User: What is the target?

Expert: It is an ASPIC/UnbV domain-containing protein from Pedobacter, possibly just one domain of it.

User: Here are the sequences.

Target: MNLSFSEELNGKPQYFIRKIWRSLSLKIQHNDFDTFESAHRLRFNTGFSKPENGTDALSAKIHTIRRFRTHASGTIASRQWKKGMAIHLSINPGTSDYFRFAPLICCTALQQVEITWPTGSEIGLPEIRIDQRRLTPQEIDLLAINDGFDTTAAFLNYFNLNFKGVLIHWTNFSY

Starting design, a 70-residue minibinder: NNKLTESERVALIAIQWKAYSGSMSFSKAISLLEGLLAIFRRKGNKRGIRIAKRLIAEYRERDREEKARQ

In silico complex, binder last:
Amino acid sequence: MNLSFSEELNGKPQYFIRKIWRSLSLKIQHNDFDTFESAHRLRFNTGFSKPENGTDALSAKIHTIRRFRTHASGTIASRQWKKGMAIHLSINPGTSDYFRFAPLICCTALQQVEITWPTGSEIGLPEIRIDQRRLTPQEIDLLAINDGFDTTAAFLNYFNLNFKGVLIHWTNFSY
Amino acid sequence: NNKLTESERVALIAIQWKAYSGSMSFSKAISLLEGLLAIFRRKGNKRGIRIAKRLIAEYRERDREEKARQ
Repeated sequence: MNLSFSEELNGKPQYFIRKIWRSLSLKIQHNDFDTFESAHRLRFNTGFSKPENGTDALSAKIHTIRRFRTHASGTIASRQWKKGMAIHLSINPGTSDYFRFAPLICCTALQQVEITWPTGSEIGLPEIRIDQRRLTPQEIDLLAINDGFDTTAAFLNYFNLNFKGVLIHWTNFSY
Repeated sequence: NNKLTESERVALIAIQWKAYSGSMSFSKAISLLEGLLAIFRRKGNKRGIRIAKRLIAEYRERDREEKARQ
């Protein structure tokens, strides 16, 4: 099943392609990275986006957070993410620029995510629950980094509305 | 003229998160919020002024409570 990623959020580069590559096995990184970056260069005339200061400080993006899949009617779609599904890691979904940037990997786990922002308070802080368990502040810091954000503030600013959905894993980590 | 910029919103979230998580003292958070308050006053941003004043008052109270426990 397709998982698409934006290379920028709010006009700022996030380097998700490289962060996701850092989450993959060392065998895949060693054997396959140059092939996929070369294909990207051939198609788009540039390699994978990277920070001006190099890639050494990039953390791994080991999961993603998505809303439940719905039909156009707003009803829940019959096909949802499941453990064991193949993941197609891609950019530019639904266009002629569609590009799969990594080998097929496997959905290793799913967890429920709920983000609740306080009512009546402007620019407050949310509560985050994973599988109905409230996360500690330290766990929220970890969640932000593992989801590919450089800071918890950037993560919370992106997920700035009440949210219900799933955490899709492709490593052996879970919360 | 009451809209917050992206950077102003991120700053308000960051200060609150660091104060809540313990990585920033309440006195440091107040100092940063006073800087934001000055910016909002220069712009005439009534929403920003209200938010900054509320947080400063909250953190002054929490700072007093923390010091009373020591």

Where is the site?

Expert: It spans a helical patch of the target, including P137, I140, D141, T152, A153, L156 and N157, and nearby loops carrying N10 and E122 to L125. The binder meets it mainly with helices 1 and 3. All structures and binding effects here are model predictions, not experimental findings.

User: What happens with R to L at position 9 and I to S at position 13, both in the binder's helix 1?

Expert: The mutant ranks far lower than the starting design. R9 lies against the target's I123 and hydrogen bonds to N157, while I13 packs against A153, L156 and N157. With L9 and S13, no reliable binding pose emerges. Losing a polar partner and a hydrophobic filling could each matter, but this pair cannot separate them.

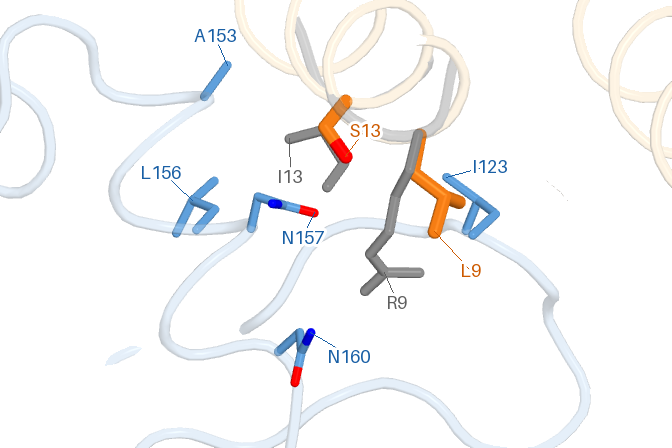
R to L at position 9 and I to S at position 13, overlaid on the earlier pose near target I123, A153, L156 and N157, with old side chains gray, new ones orange and target residues blue. Throughout, dashed lines are the polar contacts of just the one model drawn; the description keeps to bonds found in a majority of the models.

User: And Q to F at position 16 with Y to I at position 20, further along that helix?

Expert: Together they are predicted to weaken binding greatly. Q16 hydrogen bonds to the backbone of the target's I123 and touches G124 and L125, and Y20 covers L125 and P137. The mutant has no dependable placement on the target. Phenylalanine cannot make that bond and isoleucine lacks the ring's reach, so either may be responsible.

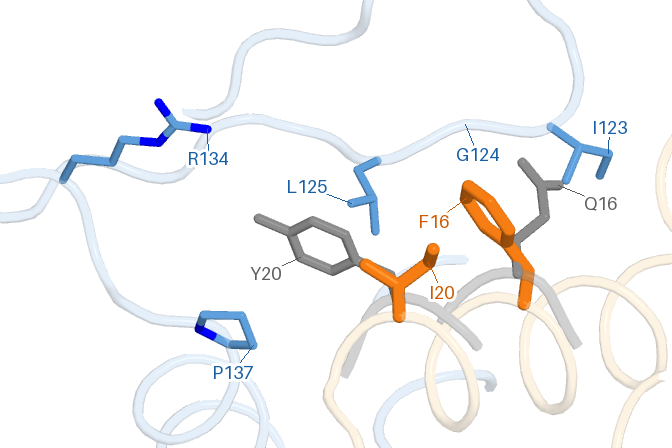
Q to F at position 16 and Y to I at position 20, with target I123, G124, L125 and P137.

User: What about E to D at position 6, early in helix 1?

Expert: This is predicted to improve binding, and the mutant becomes the running best. E6 hydrogen bonds to the target's N10 and N157, whereas the shorter D6 keeps only the bond to N157. The charge is unchanged, and the contacts do not explain the gain.

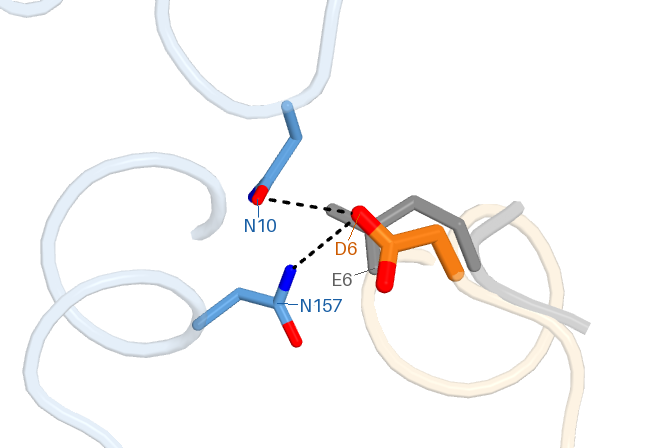
E to D at position 6, with target N10 and N157.

User: One turn along, how does V to K at position 10 fare?

Expert: It is predicted to bind much more weakly than the running best. V10 rests against the target's N157, but K10 finds no lasting contact. The binder's R9 also loses its packing on N157, and I13 loses A153 and N157. A long, charged side chain seems to unsettle this closely fitted patch.

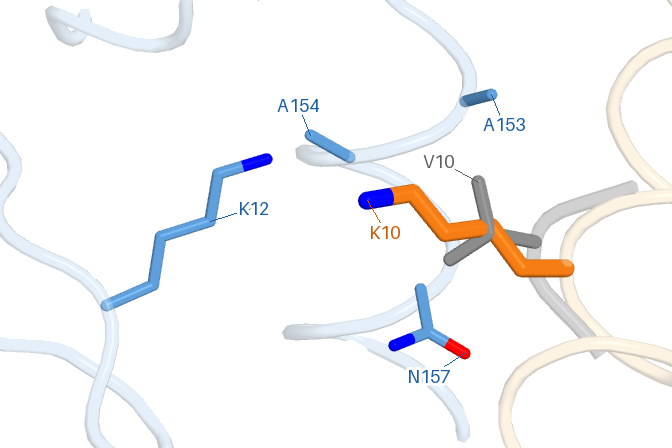
V to K at position 10, with target A153, A154 and N157.

User: Take S to R at position 23, in a loop, with R to Q at position 54, in helix 3.

Expert: The mutant ranks higher, so both substitutions carry forward. S23 has no steady partner, while R23 forms a salt bridge with the target's D141. Q54 gives up R54's hydrogen bond to the I123 backbone and only grazes that residue.

Other binder residues shift too. V10 gains A153, L55 gains I123, L4 and R9 leave I123, and Q16 swaps packing on G124 for a hydrogen bond to its backbone. Neither substitution can take the credit alone.

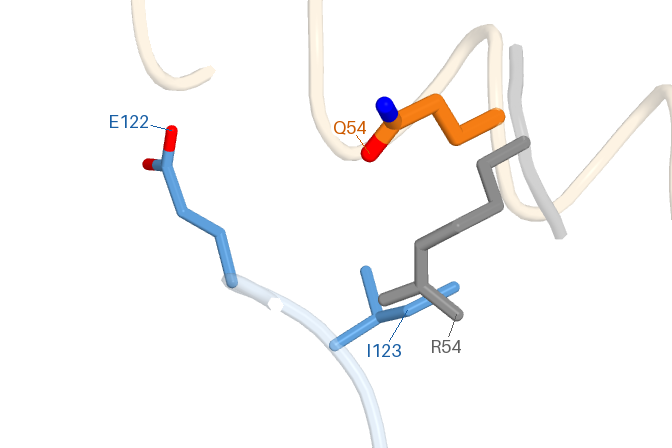
R to Q at position 54, with target E122 and I123.

User: What does S to T at position 21, in helix 1, do?

Expert: It is predicted to strengthen binding and joins the running best. Serine and threonine both just brush the target's P137. Elsewhere, the binder's D6 gains a hydrogen bond to N10, and Q54 settles against I123. The added methyl group may subtly adjust how the binder sits, though the local contacts give no explanation.

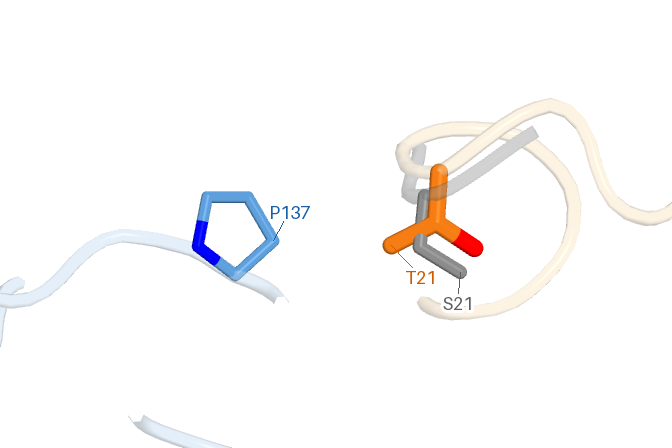
S to T at position 21, with target P137.

User: How about D to P at position 6 together with I to V at position 13?

Expert: This pair is predicted to impair binding severely. D6 hydrogen bonds to the target's N10 and N157, whereas P6 hardly reaches N157. V13 retains A153 and L156 but loses isoleucine's contact with N157. Both changes withdraw from the same asparagine, which may explain the drop, but their shares are unknown.

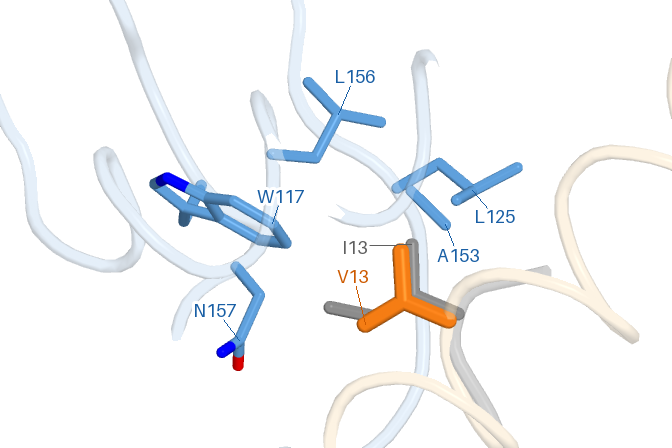
I to V at position 13, with target A153, L156 and N157.

User: And V to W at position 10?

Expert: That mutant ranks lower than the running best. W10 keeps valine's contacts with the target's A153 and N157 and adds A154, while the binder's R9 picks up N160. The added contacts do not account for the decline. Taken with the lysine result, it suggests that this position suits a compact side chain.

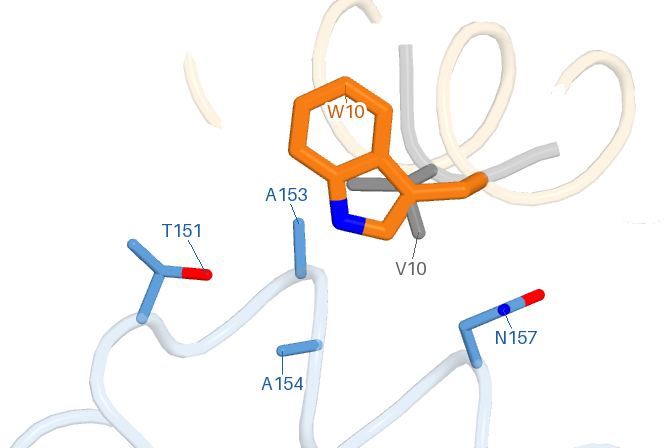
V to W at position 10, with target A153, A154 and N157.

User: What if position 6 goes back, D to E?

Expert: Predicted binding is about the same, and D6 stays. E6 still lies against the target's N10 but lacks aspartate's hydrogen bonds to N10 and N157. Aspartate's earlier advantage therefore seems to depend on the surrounding design, and those bonds do not look essential.

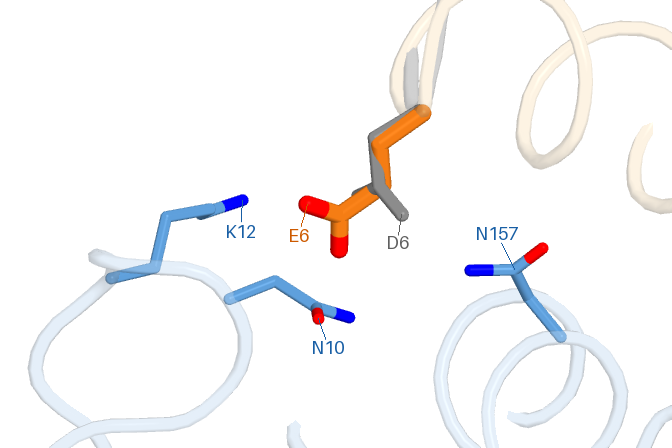
D to E at position 6, with target N10 and N157.

User: What comes of W to H at position 17, in helix 1?

Expert: A large loss of binding is predicted. W17 spreads across the target's L125, P137, I140, T152 and L156, and both touches and hydrogen bonds to D141. H17 preserves that bond but packs only against T152. Since the bond survives, tryptophan's value probably lies in its broad ring filling a mostly hydrophobic pocket.

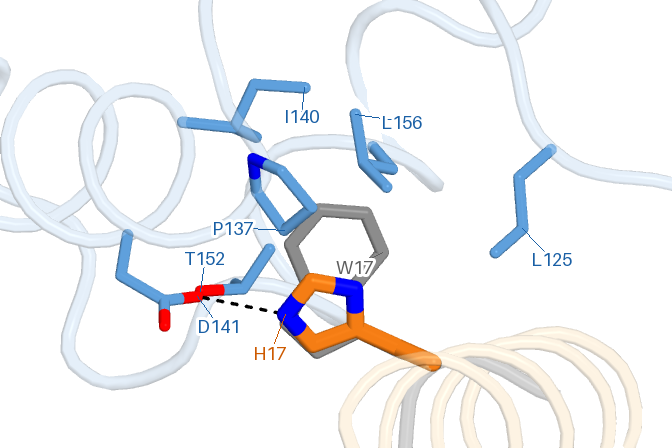
W to H at position 17, with target L125, P137, I140, D141, T152 and L156.

User: And R to S at position 9, by itself?

Expert: The ranking hardly moves, so R9 is kept. Its hydrogen bond to the target's N157 gives way to a glancing touch from serine, and so appears dispensable. This casts suspicion on S13 in the earlier double mutant, although leucine at position 9 is never tested alone.

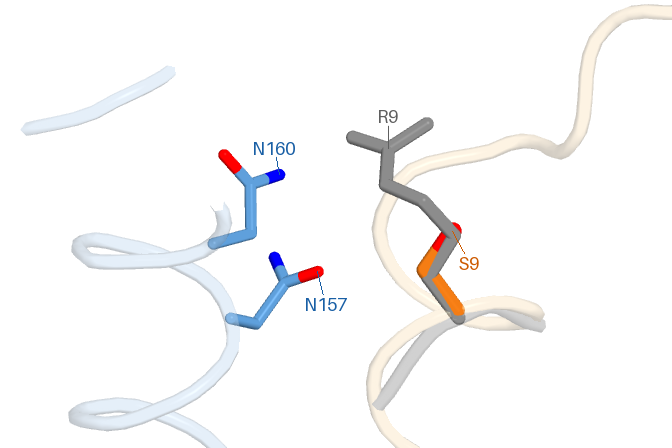
R to S at position 9, with target N157 and N160.

User: In helix 3, what about I to V at position 49?

Expert: It leaves predicted binding essentially unchanged and is not carried forward. Neither side chain makes steady contact with the target, so trimming a methyl group here plausibly costs the interface nothing.

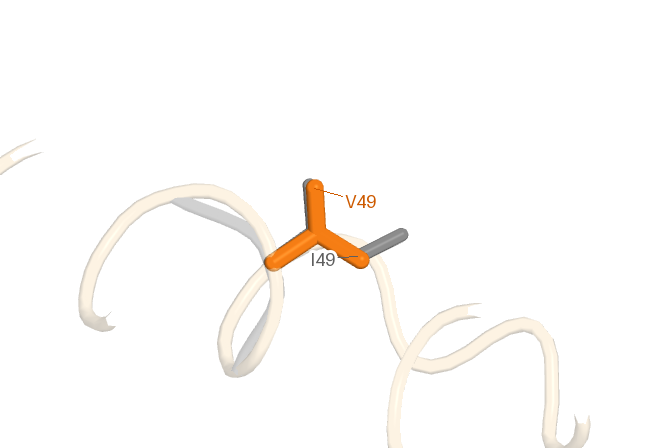
I to V at position 49, with no target residue close enough to be drawn.

User: How does R to K at position 23 compare?

Expert: It ranks about level with the running best, which keeps R23. Lysine is also long and positively charged, and it makes the same salt bridge to the target's D141. Nothing here appears to require arginine in particular.

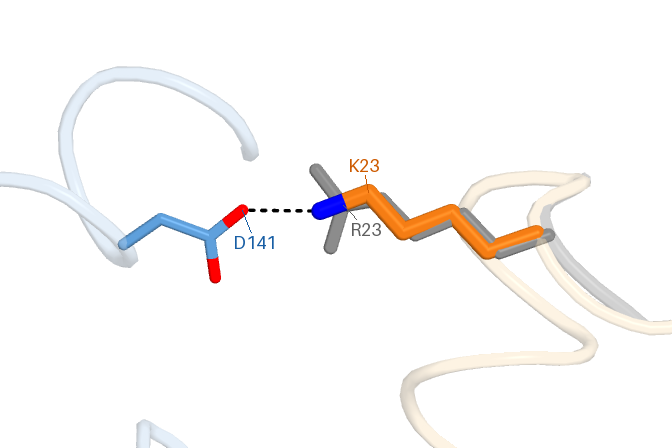
R to K at position 23, with target D141.

User: What about V to T at position 10?

Expert: The mutant is predicted to bind about as tightly, and V10 remains. Threonine keeps the packing against the target's A153 and N157 and adds a hydrogen bond to N157, which the binder's R9 now also leans on. Threonine closely matches valine's shape, so size seems to matter more here than an extra bond.

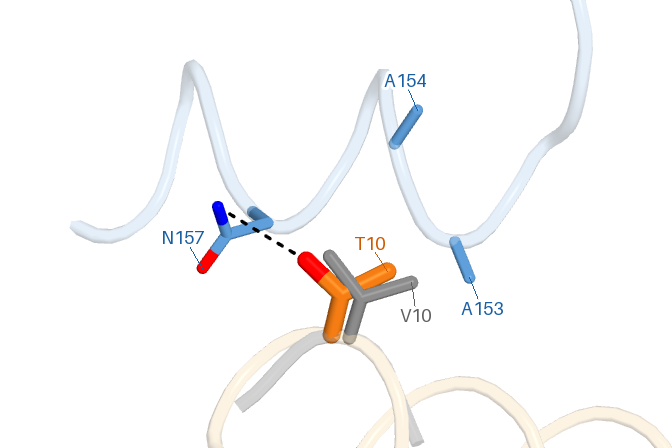
V to T at position 10, with target A153, A154 and N157.

User: And I to N at position 51 with L to I at position 55, both in helix 3?

Expert: These are predicted to weaken binding and are dropped. I51 packs against the target's E122 and I123, while N51 reaches only I123. Position 55 touches I123 either way. The binder's R50 loses its salt bridge to E122, though R9 gains contact with N157. Poorer hydrophobic cover of the target loop is a plausible cause, but neither substitution is isolated.

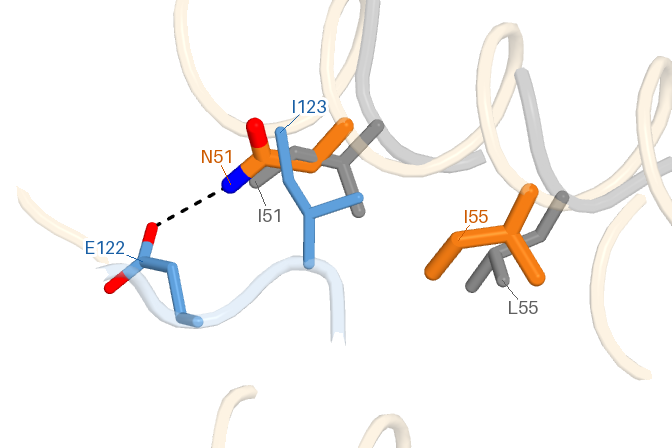
I to N at position 51 and L to I at position 55, with target E122 and I123.

User: What does R to H at position 50 do?

Expert: It makes little difference to predicted binding, and R50 stays. The salt bridge to the target's E122 disappears, and histidine holds no contact in its place. Losing that bridge is thus unlikely to explain the previous mutant's decline by itself.

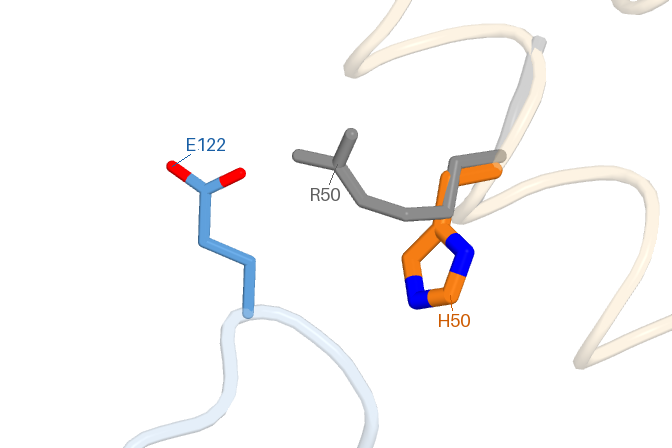
R to H at position 50, with target E122.

User: And R to G at position 23?

Expert: The mutant ranks about the same, leaving the running best as it is. Glycine has no side chain, so the salt bridge to the target's D141 vanishes. That bridge apparently adds little, and the earlier gain may owe more to Q54 or the accompanying shifts.

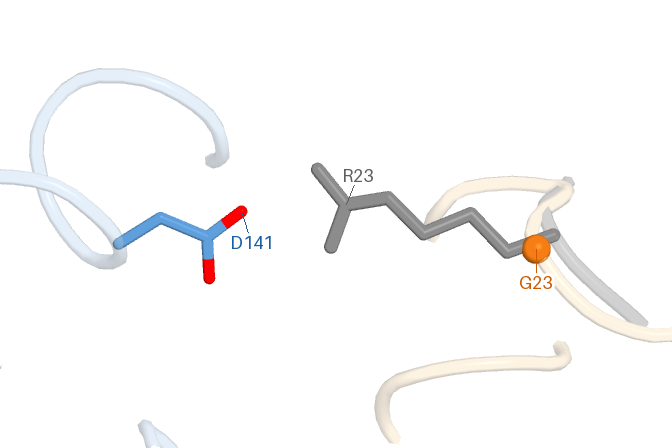
R to G at position 23, with target D141.

User: Which design is best overall?

Expert: It combines E to D at position 6, S to T at position 21, S to R at position 23 and R to Q at position 54. It ranks far higher than the start, with a confidently predicted interface.

Final design: NNKLTDSERVALIAIQWKAYTGRMSFSKAISLLEGLLAIFRRKGNKRGIRIAKQLIAEYRERDREEKARQ

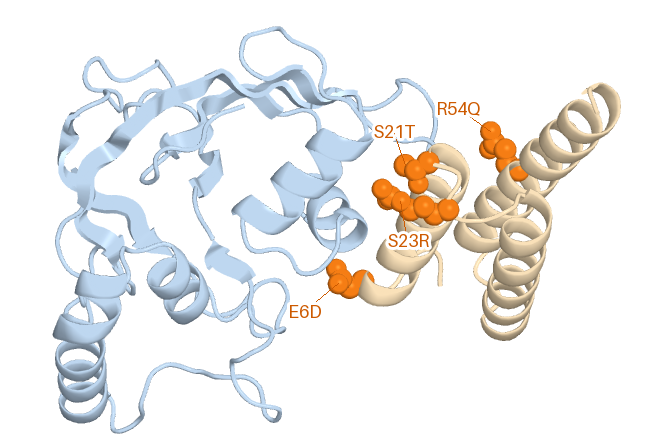
The whole final complex, with the target pale blue, the binder pale orange and side chains that differ from the start as orange spheres.

User: So what does this target want from a binder?

Expert: The predictions favor a closely fitted helix 1. The clearest preferences are a large aromatic, W17, in the pocket around the target's L125, P137 and I140, and a compact valine or threonine at position 10 against A153 and N157. Either acidic residue serves at position 6, with aspartate sometimes ahead, and threonine is preferred to serine at 21.

On evidence from paired substitutions only, they also favor I13 against A153 and L156, Q16 bonding to the target loop's backbone, Y20 over L125 and P137, and I51, Q54 and L55 around I123. The binder's arginines at 9, 23 and 50 each look replaceable, while R47, which also pairs with E122, is untested.

The changes to avoid are shrinking W17, placing a long or bulky residue at position 10, and trading away close packing for polar contacts that are predicted to add little.